# Editing a helical minibinder against SirA

The binder covered a mostly helical face of SirA, a sporulation inhibitor of replication from Sporolactobacillus. That surface mixes leucines, isoleucines and tyrosines with polar and charged side chains. The 87-residue minibinder laid its first helix along it, with its second helix adding contacts alongside.

Target sequence: MRSYHIYLIKDSISEHYFGKEEKLFRLFKDCRSAQDKHLKEVMYRQVCYISHHLDVRRFGMQLQTACSFMPEYTYEDPIHYLKSRRPYSEAVLELRDRELKMTAQGTSDMEVTFFEVLRKLDGHFLAIDFQRRQCAWLNPIKNADFLQSKVDLISRDSVH

Starting binder: DIDELFFLVFFFLLEGLRYFKKKYRKVDDNDDKKKEKLLKLYDDFEEKVFKKAKKLKKNLDNPDAKKEFVKEAKKLLKKYMKEIAKQ

Predicted starting complex, target first:
């Protein structure tokens, strides 16, 4: 079973941290793994600072509209399903207030379909696989444009 | 530019958090006084950075205000690093 945690990152953060996803991954991982309540709270304040609170109802309707034409798709609020049998592929996407949680089994076809839908809805989704220690922007082309602008600004801003 | 302000604030808070985590993880699990002291140091640092950011937010069109924020945030970080190193 594959598991992904997907966050909508604020524009200013995503554009300045494109190519530096390891720093964002470290923050999310350390916050998730923290056993000390107070340490976790300090890190969680930064998670909330860099990510958007999601309007689950409005986003759920956008997701339904984008997915409703597919025979593989079913919906039980707030959970969205894509399932095929030949080949077996299943993805379950749960909408929460600050994250999307996705679990997947079988081939990757259904989870890739959800990723394609999400990247068309917003360019700043960051998907995290904690087990494999991987993270990626769902729309790398848009973030690559922002990275070029950031490189120019860093050169002028002079890190002293 | 409000987007750059958010980035700068996060940049300095993340740097401060790195030093905080390094020290906090080495504290004896039973030493609650030291844990509380480290938490207060970081909370004070965070509060001061936000306070300076609020000042910049009121004057975003002035490029000198951005330079002053960066200068003051660097000073706050250096002071914080010295204080946490003493622990």
């Amino acid at each position: 079973m594959r598991s992904y945690h997907i966050y909508l990152i604020k524009d200013s953060i995503s554009e300045h941290y494109f190519g530096k996803e390891e720093k964002l991954f470290r923050l999310f991982k350390d916050c998730r793994s923290a056993q000390d309540k107070h340490l976790k709270e300090v890190m969680y304040r930064q998670v909330c600072y860099i990510s958007h609170h999601l309007d689950v109802r409005r986003f759920g309707m956008q997701l339904q509209t984008a997915c409703s034409f597919m025979p593989e798709y079913t919906y039980e609020d707030p959970i969205h399903y894509l399932k095929s049998r030949r080949p077996y592929s299943e993805a379950v996407l749960e909408l929460r207030d600050r994250e999307l949680k996705m679990t997947a089994q079988g081939t990757s076809d259904m989870e890739v379909t959800f990723f394609e839908v999400l990247r068309k809805l917003d360019g700043h989704f960051l998907a995290i696989d904690f087990q494999r220690r991987q993270c990626a922007w769902l729309n790398p082309i848009k973030n690559a444009d922002f990275l070029q602008s950031k490189v120019d600004l860093i050169s002028r801003d002079s890190v002293h | 530019d409000i987007d750059e302000l958010f980035f700068l604030v996060f940049f300095f808070l993340l740097e401060g958090l790195r030093y905080f985590k390094k020290k906090y993880r080495k504290v004896d699990d039973n030493d609650d006084k030291k844990k509380e002291k480290l938490l207060k140091l970081y909370d004070d640092f965070e509060e001061k950075v936000f306070k300076k950011a609020k000042k910049l937010k009121k004057n975003l069109d002035n490029p000198d205000a951005k330079k002053e924020f960066v200068k003051e945030a660097k000073k706050l970080l250096k002071k914080y690093m010295k204080e946490i190193a003493k622990q």

All structures and binding changes here came from a computational model that evaluated predicted interfaces, and none was measured. Each trial edited the best design so far, called the reference, and was compared with it.

## The middle of helix 1

Trial 1 made L13N, and per the model, binding improved. The binder's Leu13 had rested against the target's Gln46. Asparagine kept that contact and added a hydrogen bond, while the binder's Leu17 gained a contact with the target's Val42. An amide probably suited the polar glutamine better than a hydrocarbon did. L13N was carried forward into the new reference.

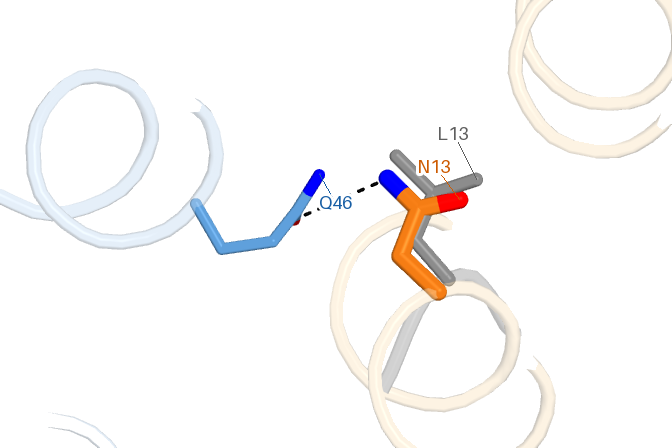
L13N beside the target's Gln46, with the old side chain gray, the new one orange and target residues blue. Here and below, any dashes link polar atoms that lie close in one sampled model; the text follows the consensus of the predictions, so the two can differ.

## Helix 2 beside the target's His38

For trial 2, E4K+F11M+L39Y, the predicted change in binding was a decrease. On helix 2, the binder's Leu39 had leaned on the target's His38. Tyrosine also reached the target's Val42 and Glu41, and hydrogen-bonded to Glu41 and Arg45. Binder positions 4 and 11 had little contact before or after, but the binder's Phe6 lost its contact with the target's Ser12 and its backbone hydrogen bond to Tyr49. The new bonds evidently did not compensate, though no single edit could be blamed.

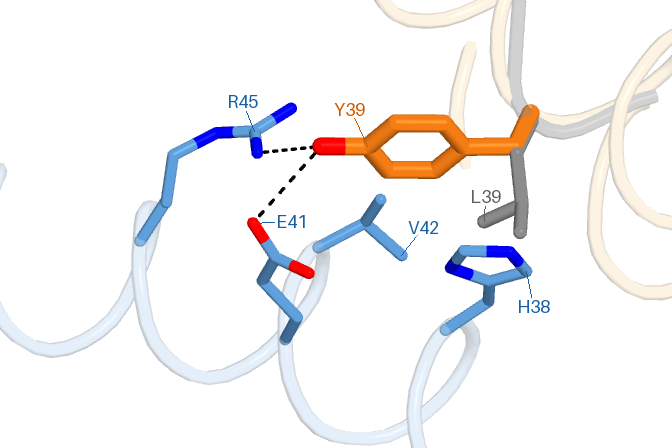
L39Y with the target's His38, Glu41, Val42 and Arg45.

In trial 3, the L39F variant's modelled grip was far looser than the reference's. Phenylalanine touched the target's His38, Leu39 and Val42, but the binder's Leu17 came off Val42 and its Tyr24 stopped packing against the target's Asp36. Both rings tried here touched more of the target than leucine did, yet both variants fell behind, suggesting that extra bulk disturbed the fit elsewhere.

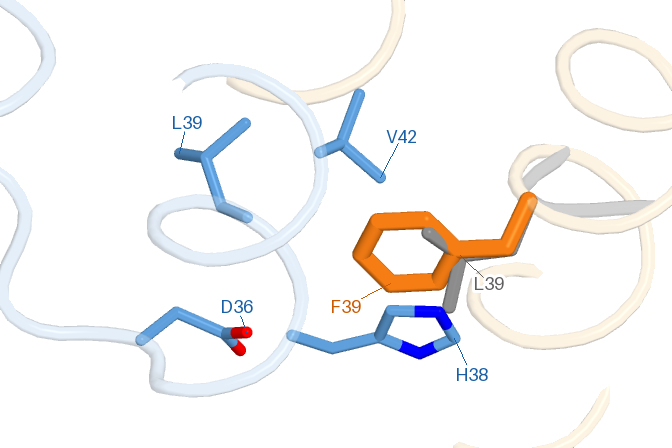
L39F near the target's Asp36, His38, Leu39 and Val42, with the old binder laid onto the new pose.

## The N-terminal end of helix 1

Carrying D3P+R25Q+K86A, the binder of trial 4 was expected to attach less firmly. The binder's Asp3 had touched the target's Ser12 and sat near the like-charged Glu15. Proline removed that charge pairing and made a backbone hydrogen bond to Ser12. Binder position 25 stayed marginal, and position 86, on helix 3, had no lasting contact. Meanwhile the binder's Phe6 and Leu17 lost the target's Ser12 and Val42, respectively, which may have outweighed any relief from repulsion.

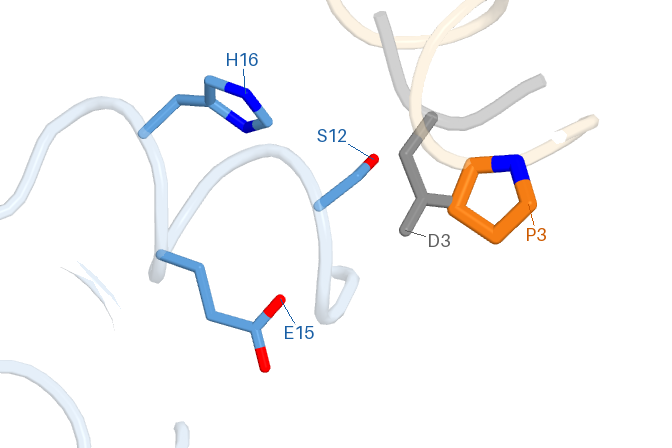
D3P with the target's Ser12, Glu15 and His16.

With F6L+V9L+L14I in trial 5, computed binding dropped sharply. The binder's Phe6 had nestled against the target's Lys10, Ser12, Ile13 and Tyr49, with a backbone hydrogen bond to Tyr49. Leucine only grazed Lys10, Ser12 and Ile13. Binder position 9 also lost Tyr49, while the new Ile14 picked up the target's Gln46. Losing the packing around Tyr49 was a plausible cause, although the edits were not separated.

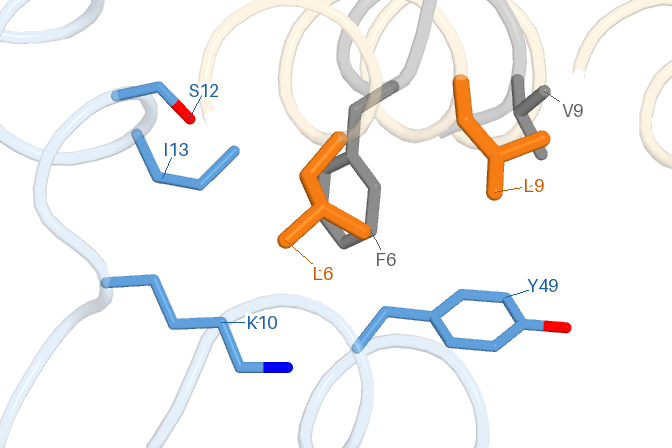
F6L and V9L with the target's Lys10, Ser12, Ile13 and Tyr49.

Trial 6, F7L, brought essentially no change in predicted binding. The binder's Phe7 had lain against the target's His16 and Tyr17, and leucine kept His16 while trading Tyr17 for Ile13. The binder's Phe6 lost the target's Ser12, but its Asp3 no longer sat close to the target's Glu15. Position 7 apparently did not require an aromatic ring. The reference kept Phe7.

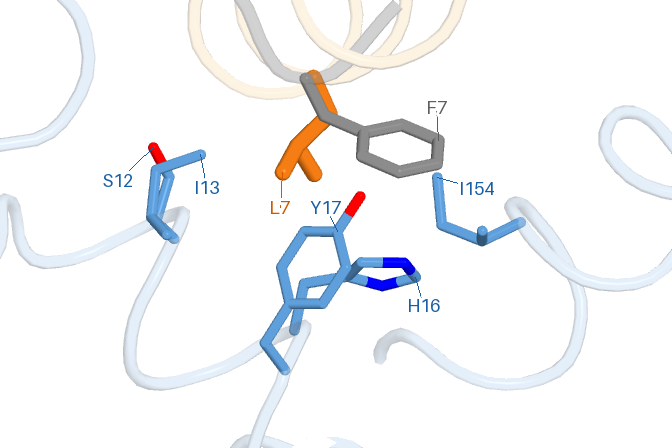
F7L with the target's Ser12, Ile13, His16 and Tyr17.

## Polar and nonpolar contacts on both helices

The Y24D variant of trial 7 had a much weaker predicted hold. The binder's Tyr24 had hydrogen-bonded to the target's Asp36 and packed against both Asp36 and Leu39. The model could not place the variant reliably, so its contacts were unknown. Aspartate lacks tyrosine's reach and broad ring, and it would also bring a negative charge toward Asp36.

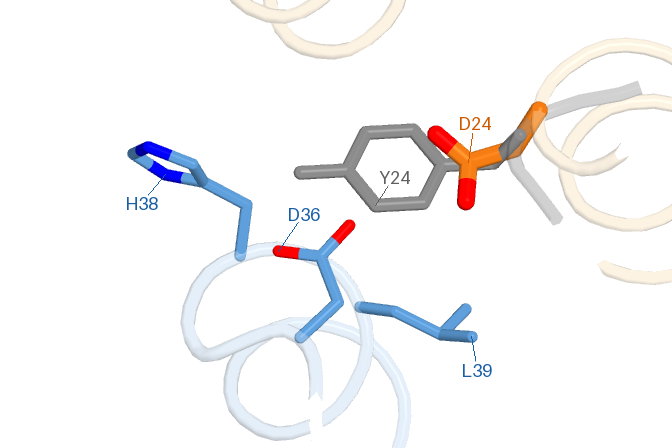
Y24D with the target's Asp36, His38 and Leu39.

Trial 8 introduced D43H, and the binder was expected to hold less firmly. On helix 2, the binder's Asp43 had formed a salt bridge with the target's Arg45, which histidine only brushed. The binder's Leu17 also lost the target's Val42. A mostly neutral imidazole was probably a poor substitute for a carboxylate opposite arginine.

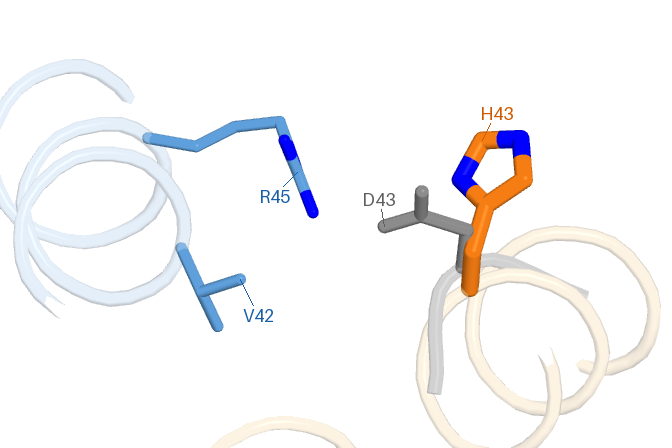
D43H with the target's Val42 and Arg45.

After F10S in trial 9, modelled binding fell steeply. The binder's Phe10 had filled a hydrophobic patch formed by the target's Ile13, Tyr17, Leu24, Leu27, Tyr49 and Ile50. Serine reached only Tyr49. The damage spread along helix 1, where Phe6 lost its backbone hydrogen bond and Asn13 and Leu17 each lost packing. The large ring appeared to anchor the helix, a job a small polar side chain could not do.

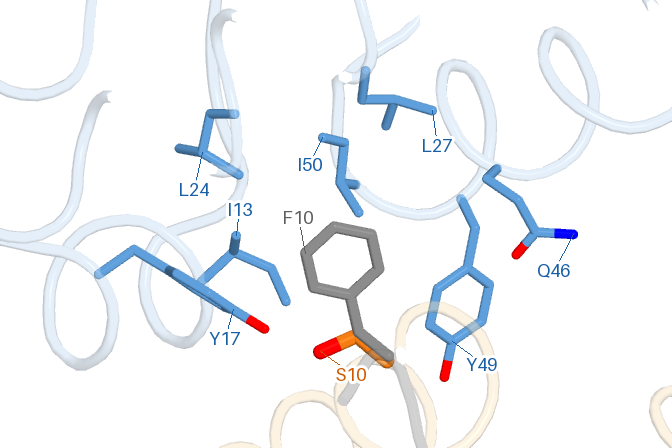
F10S with the target's Ile13, Tyr17, Leu24, Leu27, Tyr49 and Ile50.

For E4Q, in trial 10, the predicted change was a decline in binding. The binder's Glu4 had only skimmed the target's His16, and glutamine did the same. Farther along, the binder's Leu17 lost the target's Val42, but the local contacts did not explain the result.

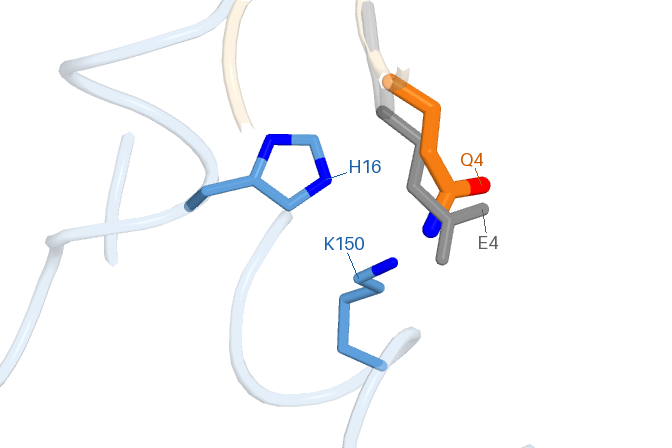
E4Q with the target's His16 and Lys150.

In trial 11, the L17H variant's computed grip was far looser. The binder's Leu17 had sat against the target's Val42 and Met43, both nonpolar. No dependable binding arrangement emerged for the variant. A likely reason was that histidine's polar ring fitted poorly on a surface suited to a branched hydrocarbon.

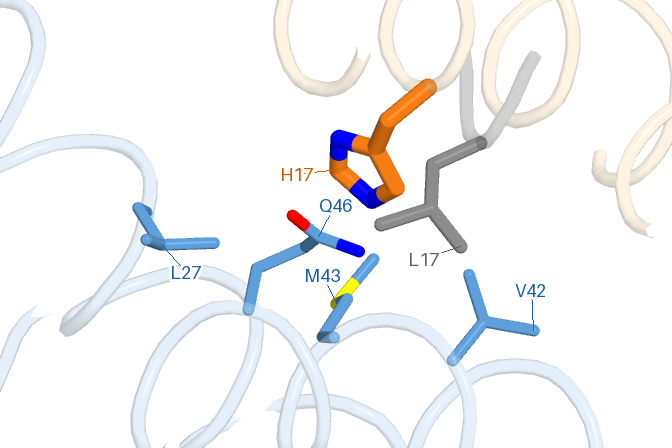
L17H with the target's Leu27, Val42, Met43 and Gln46.

## Around the target's Leu39 and Asp36

Carrying R25H, the binder of trial 12 was predicted to attach about as firmly as the reference. The binder's Arg25 had formed a salt bridge with the target's Asp30 in the starting design, but in the reference it only grazed Asp30 and Leu39. Histidine grazed Leu39 alone. There seemed to be little to lose here, and the edit was not kept.

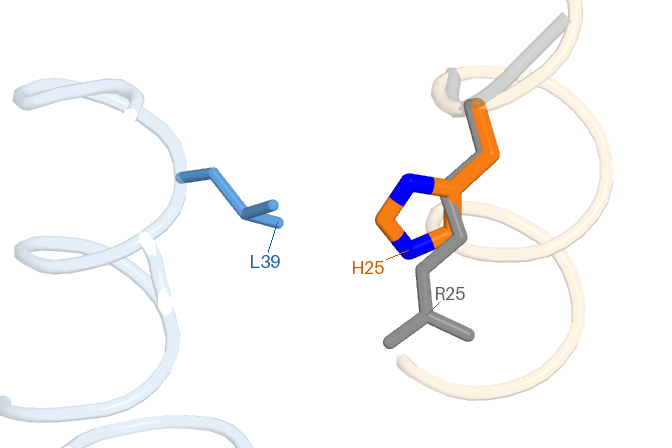
R25H near the target's Leu39, with the old binder laid onto the new pose.

Trial 13 made Y24H, and per the model, binding went down sharply. Like the binder's Tyr24, histidine hydrogen-bonded to the target's Asp36 and packed against Asp36 and Leu39, so the contacts did not account for the drop. Together with Y24D, the result suggested that tyrosine's size and geometry mattered beyond simply supplying a hydrogen bond.

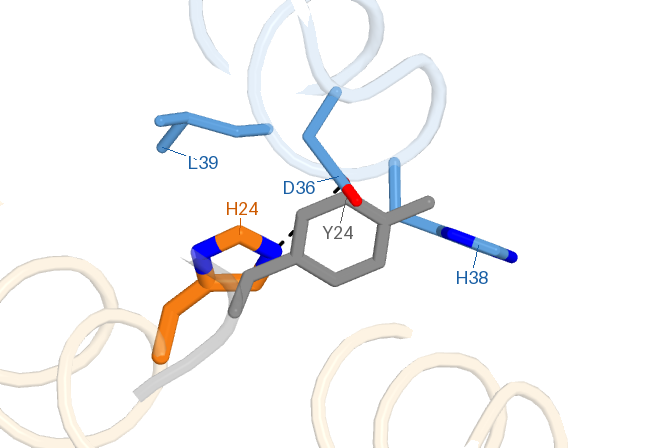
Y24H with the target's Asp36, His38 and Leu39.

Trial 14, K35R, gave a decrease in predicted binding. The binder's Lys35, on helix 2, had made a salt bridge with the target's Asp36, a loop residue. Arginine carried the same charge but hardly reached Asp36, and the binder's Leu17 slipped off the target's Val42. The pairing apparently depended on side-chain shape as well as charge.

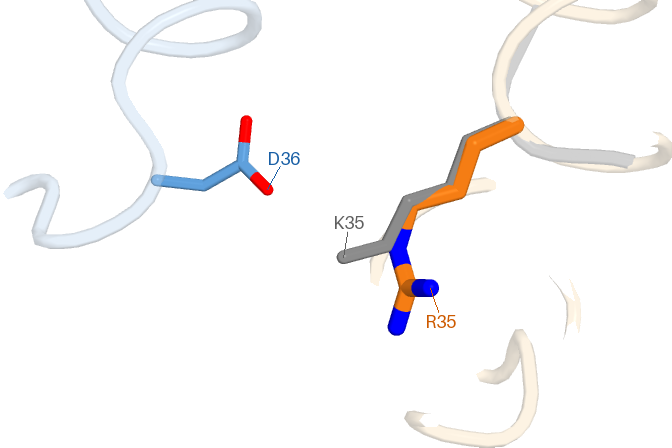
K35R beside the target's Asp36.

## Along the target's Tyr49, Gln46 and His16

The E4Y+F6Y+Y24S variant of trial 15 had a far weaker modelled hold. Its position on the target was too uncertain to read contacts from. The edits replaced the binder's peripheral Glu4, added a hydroxyl to its closely packed Phe6, and removed the Tyr24 ring that had met the target's Asp36 and Leu39. The earlier trials at position 24 made Y24S a natural suspect, but the effects could not be separated.

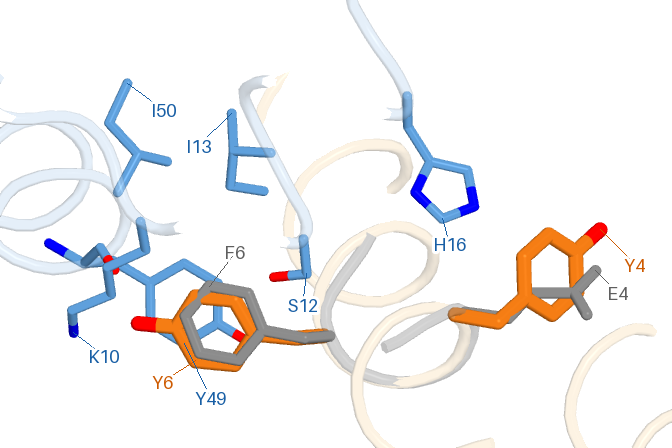
F6Y and E4Y near the target's Lys10, Ser12, Ile13, His16 and Tyr49, with the variant laid onto the earlier design's pose.

With Y42F in trial 16, the binder was expected to attach less firmly. Both tyrosine and phenylalanine at this helix 2 position packed against the target's Val42, though the binder's Leu17 lost its own contact with that valine. The hydroxyl had shown no hydrogen bond to the target, so the cost of removing it had no clear explanation.

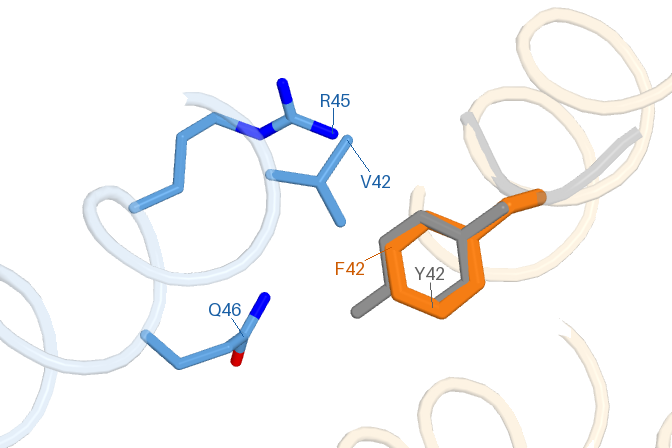
Y42F with the target's Val42, Arg45 and Gln46.

After E46S in trial 17, computed binding moved a long way down. The binder's Glu46 had formed a salt bridge with the target's Arg45 and a hydrogen bond with its Gln46. Short, uncharged serine kept neither, and the binder's Asn13 lost both its hydrogen bond and its packing with Gln46. The glutamate seemed to support a polar network linking both binder helices to the target.

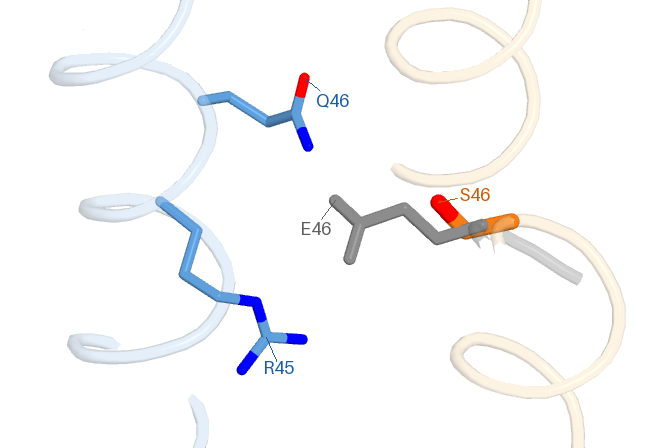
E46S with the target's Arg45 and Gln46.

For trial 18, E4Y+F7H+R25N, the predicted change in binding was an increase. The binder's new Tyr4 made no lasting target contact, His7 kept the target's His16 but gave up Tyr17, and Asn25 only brushed the target's Leu39. Elsewhere, the binder's Lys21 gained packing against that leucine, and its Asp3 lost contact with the target's Ser12 and the like-charged Glu15. Those indirect shifts may have helped, but no single edit could take the credit. All three were carried forward.

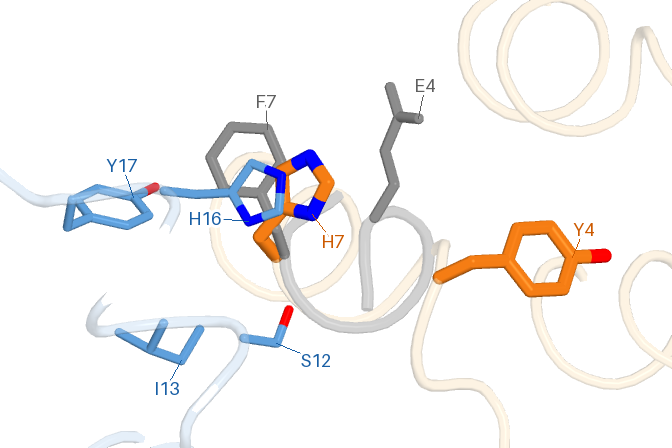
F7H and E4Y with the target's Ser12, Ile13, His16 and Tyr17.

## What the SirA surface asks of a binder

The best design overall was E4Y+F7H+L13N+R25N. Its predicted binding was far better than the starting design's, and the model was confident in its interface.

Final binder: DIDYLFHLVFFFNLEGLRYFKKKYNKVDDNDDKKKEKLLKLYDDFEEKVFKKAKKLKKNLDNPDAKKEFVKEAKKLLKKYMKEIAKQ

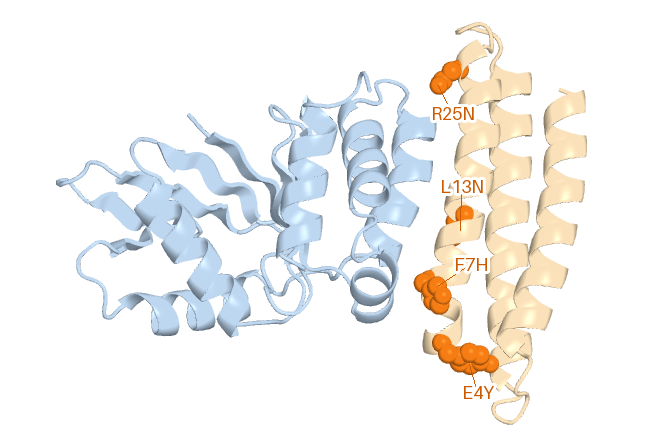
The whole final complex, with the target pale blue, the binder pale orange and side chains that differ from the start as orange spheres.

On the binder's first helix, the predictions favored a large hydrophobic ring at position 10 for the patch around the target's Ile13, Leu27 and Tyr49. They also favored asparagine at 13 opposite the target's Gln46, leucine at 17 against its Val42 and Met43, and tyrosine at 24 beside its Asp36 and Leu39. The binder's Phe6 and Val9 looked worth keeping against the target's Tyr49, although they were only edited in combinations.

On the binder's second helix, the predictions favored complementary charges: Lys35 for the target's Asp36, and Asp43 and Glu46 for its Arg45. Leucine was preferred at binder position 39 and tyrosine at 42. Binder positions 7 and 25 offered the most freedom, while position 4 gave mixed results despite little contact.

The changes to avoid, by these predictions, were shrinking the binder's Phe10 or Tyr24, putting a polar ring at 17, crowding 39 with an aromatic, and breaking the helix 2 salt bridges, even with a side chain of the same charge.